# Replacements in a minibinder against a DUF5640 domain-containing protein

The target is a DUF5640 domain-containing protein from Bacteroides thetaiotaomicron.

Target sequence: MSNSIGGCSSDDDDWMDLDSKHLVGTWSTGTEGTHKYLKFENDGTGYYALLNGASFLTNYLFTYEISGDNINIEITYSDDGNKLKGQKKVWECLFSKDILKIKNGSEDGTYKRVE

Starting binder sequence: MSKEELERELREIIEEWIRELEKAGASILKGMIVGIRDVALDNPELFSEELVEYLINKAKEHAKNSKEYGVDKKVFERIAKKLEELLKRAQ

Structure prediction before any mutation:
Amino acid sequence: MSNSIGGCSSDDDDWMDLDSKHLVGTWSTGTEGTHKYLKFENDGTGYYALLNGASFLTNYLFTYEISGDNINIEITYSDDGNKLKGQKKVWECLFSKDILKIKNGSEDGTYKRVE
Amino acid sequence: MSKEELERELREIIEEWIRELEKAGASILKGMIVGIRDVALDNPELFSEELVEYLINKAKEHAKNSKEYGVDKKVFERIAKKLEELLKRAQ
Repeated sequence: MSNSIGGCSSDDDDWMDLDSKHLVGTWSTGTEGTHKYLKFENDGTGYYALLNGASFLTNYLFTYEISGDNINIEITYSDDGNKLKGQKKVWECLFSKDILKIKNGSEDGTYKRVE
Repeated sequence: MSKEELERELREIIEEWIRELEKAGASILKGMIVGIRDVALDNPELFSEELVEYLINKAKEHAKNSKEYGVDKKVFERIAKKLEELLKRAQ
């Protein structure tokens, strides 16, 4: 519902600032075809997986920090003989209670919270 | 064997694996197996023969590289064997 004082609020989504409390949890782009999972832990660590159907194509562990609308990560272990260890990525995000949109990189996509 | 039985038994083996990695202080490897478990819990269709095969390979890798990871080889050989027996019953 639009309100008359501040003009209408955004009709798209209720985007909010990134914060670690709401980011913690598991996020998925879906379960069919090529799909992606992200898990953020409250200790500053996380997990990423890329699947095709039931096949894991890539998965890795990372540490993360929030900086404005960005999530900065460093990969700490990867399931390919650790070839990704030490890589740093910056994920540019749109964020809400139930939607995490990553706009760039191979991890890009629209993730919904999975409880 | 039913899909529900496969899920239950595979989940039990995965939980044993996580406990053994925790005992060994192998936090990185534990995080990886926890990640795989959590993906499957959020998408139960992944509890399938394909995941069992994938995890057999992982358990054998842990066993083969046990010294490098600081883990007991026999524990992961047992886990791999349990997964292999589960695969046979699921087929």

All structures and binding changes described here are computational predictions, not experimental observations.

## Round 1: L46W

L46W, in a binder loop, ranked worse than the starting design and was dropped. Leucine had rested against target L51 and A54. Tryptophan kept both and also reached target H35 and G53, so touching more surface did not ensure a better fit.

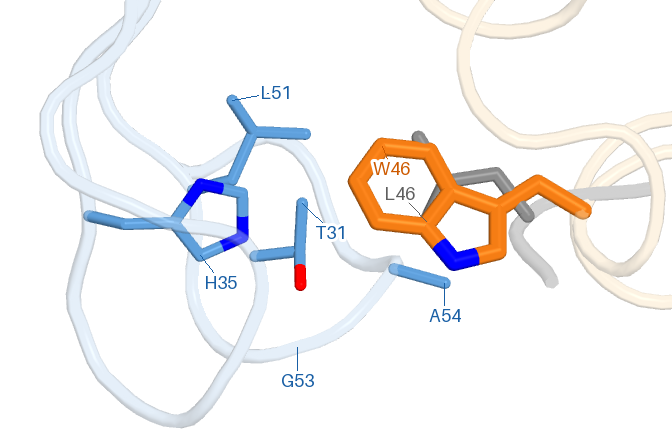
L46W near target H35, L51, G53 and A54, with the old side chain gray, the new one orange and target residues blue. These views use one predicted model apiece and draw its polar contacts as dashes; only those that persist from model to model count as bonds in the text.

## Round 2: G35N

G35N, in binder helix 2, was computed to be favorable and gave a new incumbent. Glycine had only grazed target Y47, whereas asparagine lay against that ring and hydrogen-bonded to target K39. The amide plausibly filled unused space while supplying a polar partner. Elsewhere, binder E50 gained a hydrogen bond to the target S55 backbone, and binder Y69 to target Y77.

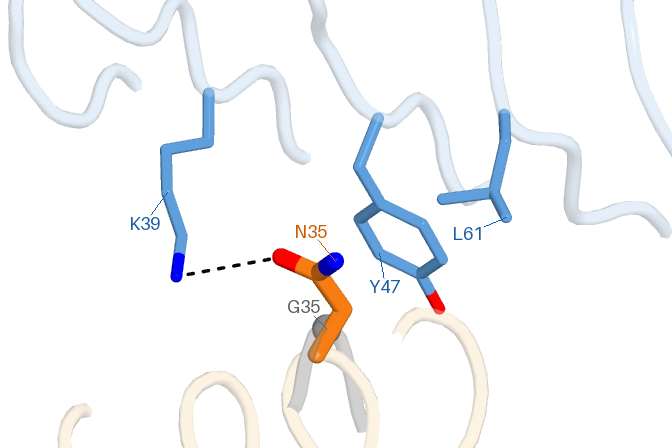
G35N beside target K39, Y47 and L61.

## Round 3: V39Y

V39Y, also in helix 2, underperformed badly in silico and was discarded. Valine had sat against target strand residues Y37, L51 and F56. Tyrosine retained these, reached target A49 and hydrogen-bonded to target H35, but the new bonds from binder E50 and Y69 disappeared. The ring may have been too bulky for this hydrophobic patch.

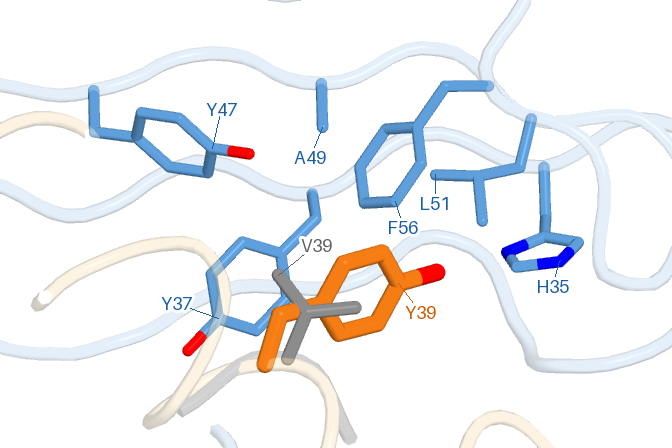
V39Y among target H35, Y37, A49, L51 and F56.

## Round 4: E50S

E50S, in binder helix 3, was predicted to be harmless, but the incumbent stayed. Glutamate had contacted target A54 and hydrogen-bonded to S55, including its backbone, while the shorter serine merely brushed A54. Those bonds apparently contributed little.

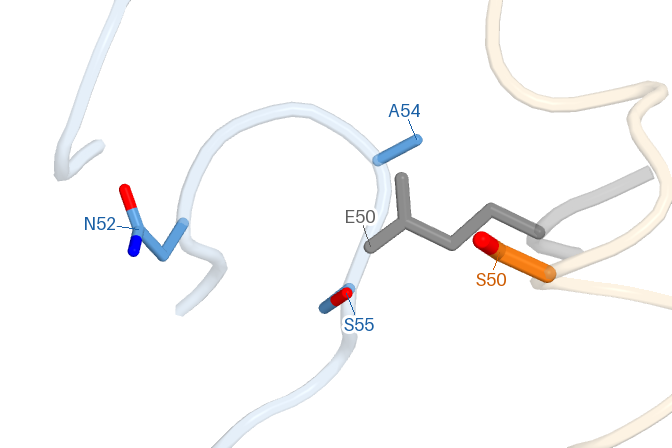
E50S next to target A54 and S55.

## Round 5: N35D

N35D was expected to hurt greatly, so asparagine remained. Aspartate kept the contact with target Y47 and turned the hydrogen bond to target K39 into a salt bridge, but it also placed a negative charge near target E41. Repulsion probably outweighed the new ion pair. Binder M32 also lost touch with target D79.

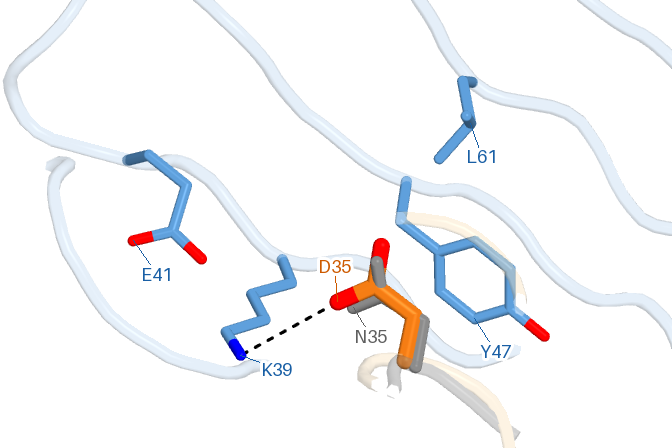
N35D with target K39, E41 and Y47.

## Round 6: D38A

D38A, in helix 2, was computed to be unfavorable and was not kept. Aspartate had formed a salt bridge with target K39, whereas alanine had no lasting contact. Binder N35 lost its hydrogen bond to the same lysine, suggesting that D38 helped hold it in place.

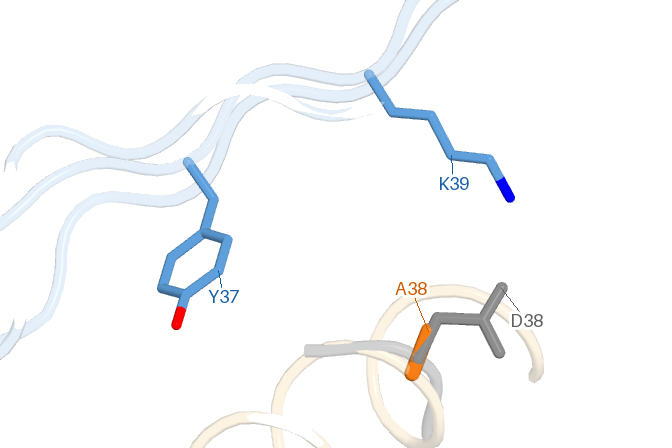
D38A near target Y37 and K39.

## Round 7: M32L/V39Y/K58Y

M32L/V39Y/K58Y ranked below the incumbent and was set aside. In helix 2, L32 kept methionine's contacts with target Y47, N59, L61 and Y77 but lost D79, and Y39 again reached target H35. In helix 3, Y58 traded lysine's salt bridge and backbone hydrogen bond with target D79 for a hydrogen bond to Y77. V39Y was a likely contributor, given its result alone, though the effects could not be separated.

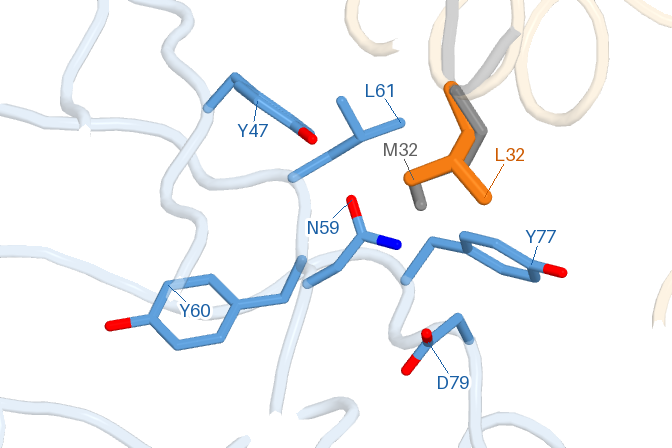
M32L amid target Y47, N59, L61, Y77 and D79.

## Round 8: M32R

M32R was predicted to be very harmful and was rejected. Arginine gained a hydrogen bond to target Y77 and a salt bridge with D79, but abandoned methionine's contacts with target Y47, N59 and L61. Binder L29 also came away from Y77. A long, charged side chain seemed poorly suited to this largely nonpolar spot.

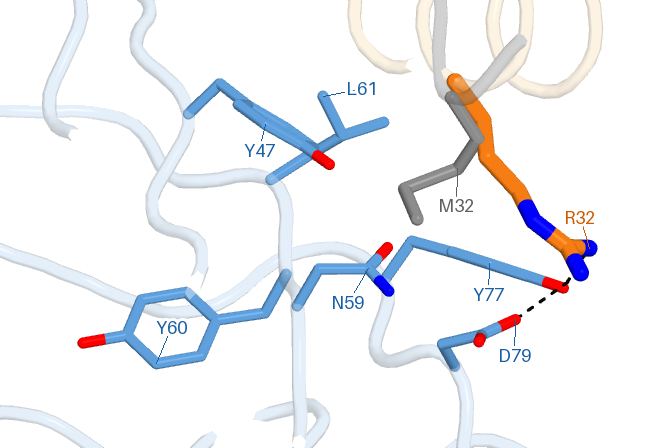
M32R with target Y47, L61, Y77 and D79.

## Round 9: V39L

V39L outperformed the incumbent in silico and joined G35N. Leucine preserved valine's contacts with target Y37, L51 and F56 and extended to Y47. It probably covered the patch more fully without tyrosine's bulk, and it may also have helped that leucine suits a helix better than valine does.

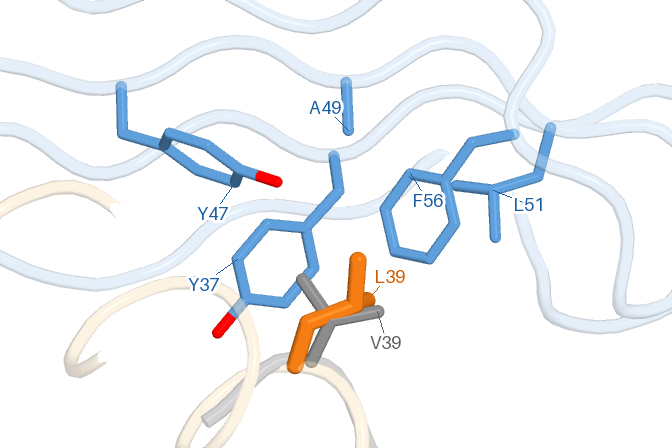
V39L among target Y37, Y47, L51 and F56.

## Round 10: G31S/E53K/K58Q

G31S/E53K/K58Q was expected to help, and all three replacements entered the incumbent. In helix 2, S31 settled against target L61, which glycine had hardly reached. In helix 3, position 53 had no stable target contact before or after, and Q58 gave up the salt bridge with target D79 while keeping the hydrogen bond to its backbone. The added positive charge at 53 may have suited this acidic target, but no single replacement could be credited.

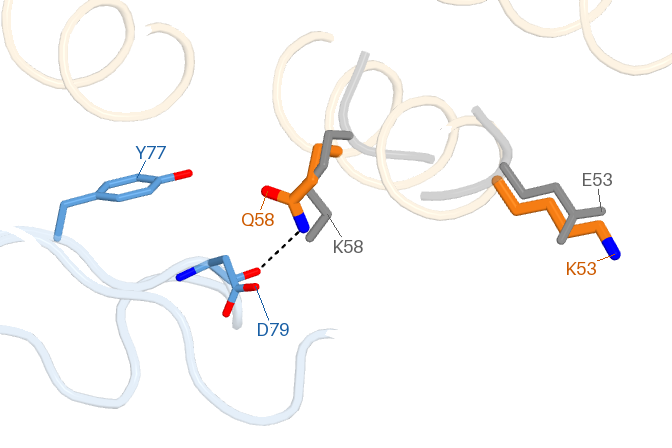
K58Q and E53K, shown with target Y77 and D79.

## Round 11: Y69N

Y69N, in helix 3, ranked about level with the incumbent and was not adopted. Tyrosine had leaned on target Y77, while asparagine made no persistent contact. The aromatic pairing appeared dispensable.

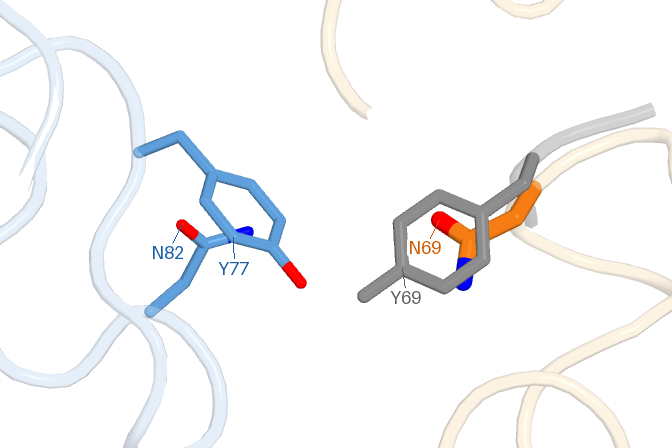
Y69N near target Y77 and N82.

## Round 12: M32H/N35F/D42W

M32H/N35F/D42W, all in helix 2, underperformed in silico, and none was retained. H32 hydrogen-bonded to target N59 but left Y47. F35 spread over more of the target's strands while forfeiting the hydrogen bond to target K39. W42 reached target S28 and T31 but lost aspartate's hydrogen bond to Y37. Binder L39 also parted from target L51, hinting that the added rings together disturbed the fit.

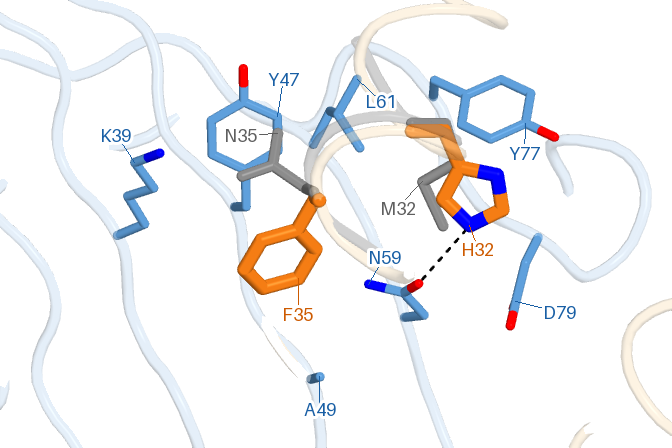
M32H and N35F with target K39, Y47, A49, N59, L61 and Y77.

## Round 13: I28E

I28E, in helix 2, was computed to be neutral, leaving the incumbent unchanged. Both side chains lay against target Y77. Glutamate's methylene groups may have supplied enough nonpolar surface while its charge faced solvent.

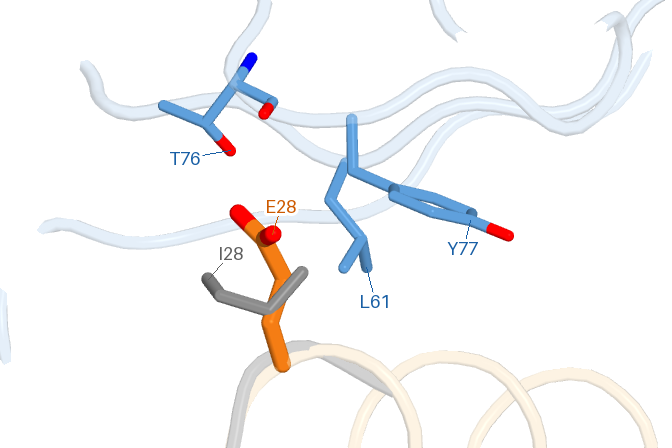
I28E beside target L61, T76 and Y77.

## Round 14: M32A

M32A made little difference in silico and was not carried forward. Alanine kept only the contact with target Y77, losing Y47, N59 and L61. New hydrogen bonds from binder Q58 to target Y77 and from binder Y69 to target N82 may have compensated. Since alanine was tolerated, lost contacts alone probably did not explain arginine's penalty.

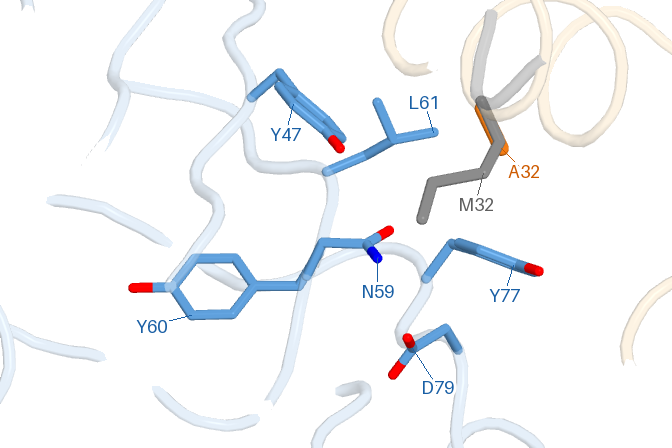
M32A near target Y47, N59, L61 and Y77.

## Round 15: M32I

M32I was predicted to be harmless, and methionine stayed. Isoleucine retained target Y47, L61 and Y77 but not N59, and the same hydrogen bonds from binder Q58 and Y69 appeared. The position seemed to accept nonpolar side chains of quite different sizes.

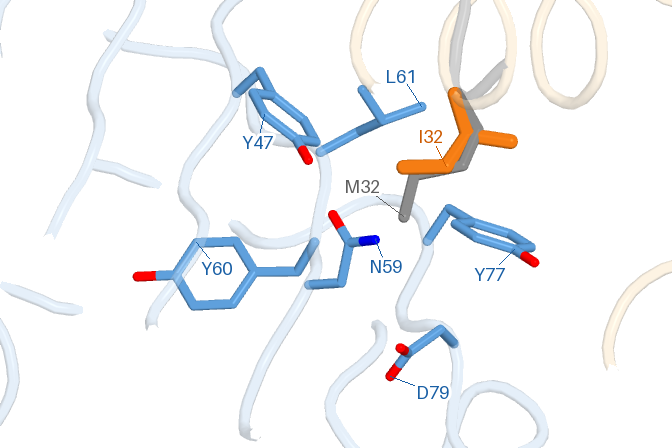
M32I against target Y47, L61 and Y77.

## Round 16: N35G/L39N/E45L

N35G/L39N/E45L ranked about the same as the incumbent, which was retained. G35 lost the hydrogen bond to target K39, and N39 kept target Y37 but released L51 and F56. In the binder loop, L45 skimmed target A54, where glutamate had made no lasting contact, and the backbone of binder D38 gained a hydrogen bond to target Y37. These small gains did not readily explain why giving up two helpful replacements cost so little.

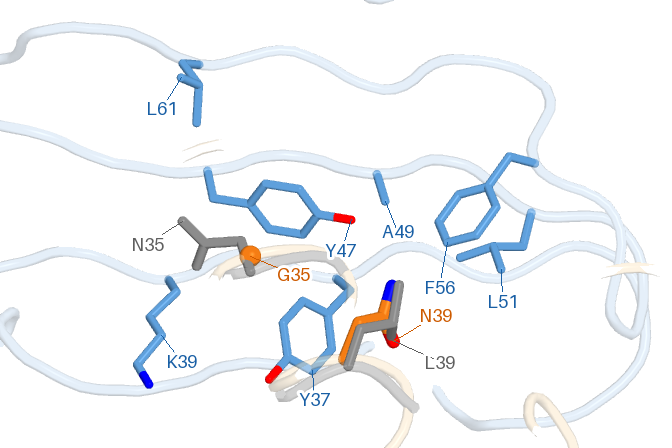
L39N and N35G with target Y37, K39, Y47, L51 and F56.

## Round 17: L39P

L39P was computed to be strongly unfavorable and was discarded. Proline touched only target Y37, while binder D42 lost its hold on Y37 and binder E50 its hydrogen bond to target S55. Asparagine had shed the same hydrophobic contacts in a variant that held level, so the likelier cause was distortion of helix 2, as proline cannot donate a backbone hydrogen bond.

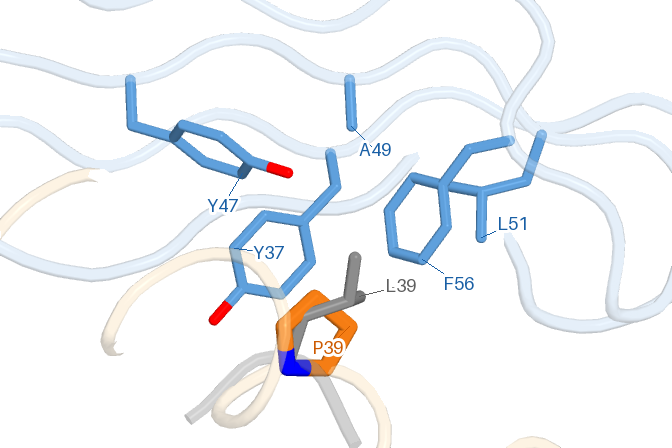
L39P near target Y37, L51 and F56.

## Round 18: L39I/E50D/Y54F

L39I/E50D/Y54F was expected to hurt and was dropped. I39 contacted target Y37 and Y47 but missed L51 and F56, and D50 scarcely reached target S55. In helix 3, F54 stayed on target F56 but lacked the hydroxyl for tyrosine's hydrogen bonds to target N59 and D79. Binder N35 and D42 lost their hydrogen bonds too. Since E50S had been tolerated, positions 39 and 54 were the likelier causes, though neither replacement was tested alone.

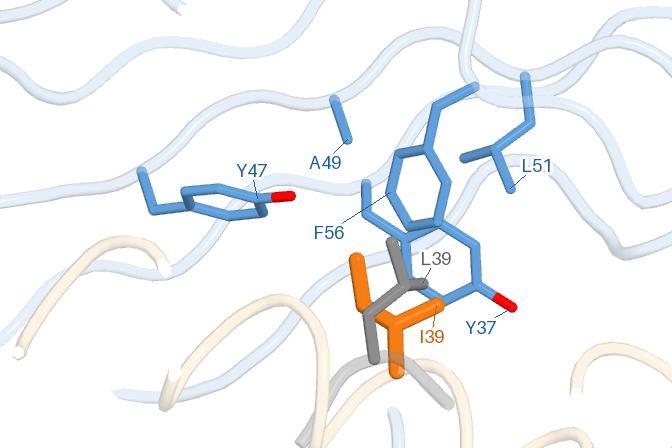
L39I among target Y37, Y47, L51 and F56.

## Round 19: Y69L

Y69L was predicted to be neither helpful nor harmful, and tyrosine remained. Leucine lost the contact with target Y77, as asparagine had, again suggesting that this position mattered little.

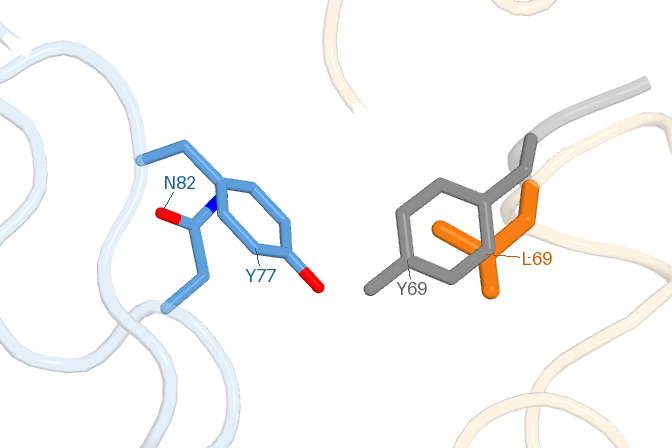
Y69L near target Y77 and N82.

## The final design

The best design was the incumbent from round 10, carrying G31S/G35N/V39L/E53K/K58Q. It ranked far better than the start, and its interface was predicted with confidence.

Final binder sequence: MSKEELERELREIIEEWIRELEKAGASILKSMIVNIRDLALDNPELFSEELVKYLINQAKEHAKNSKEYGVDKKVFERIAKKLEELLKRAQ

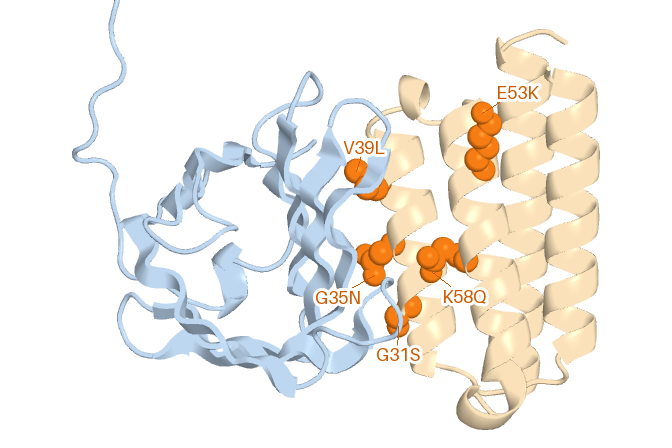
The final complex, with the target pale blue, the binder pale orange and side chains differing from the start as orange spheres.

## What this target wants from a binder

The predictions favor a binder that lays helix 2 across the target's strands, with support from the following loop and helix 3. At binder position 39, leucine did best against target Y37, L51 and F56. Beside target K39, the preferred pairing was a neutral amide at binder position 35 and aspartate at 38. Position 32, facing target Y47, L61 and Y77, accepted methionine, isoleucine or alanine, and loop position 46 preferred leucine to tryptophan.

Binder S31, K53 and Q58 were favored as a set. Binder D42 and Y54 made hydrogen bonds that seem worth preserving, although both were changed only in combinations, and binder L29 and I36 supplied nonpolar contacts that went untested. Positions 28, 50 and 69 tolerated the single replacements tried.

The predictions argue against arginine at 32, a negative charge at 35 near target E41, and tyrosine or proline at 39. Extra contacts from large rings and new salt bridges were not enough: the computed preference was for moderately sized side chains compatible with both the helix and the surrounding charges.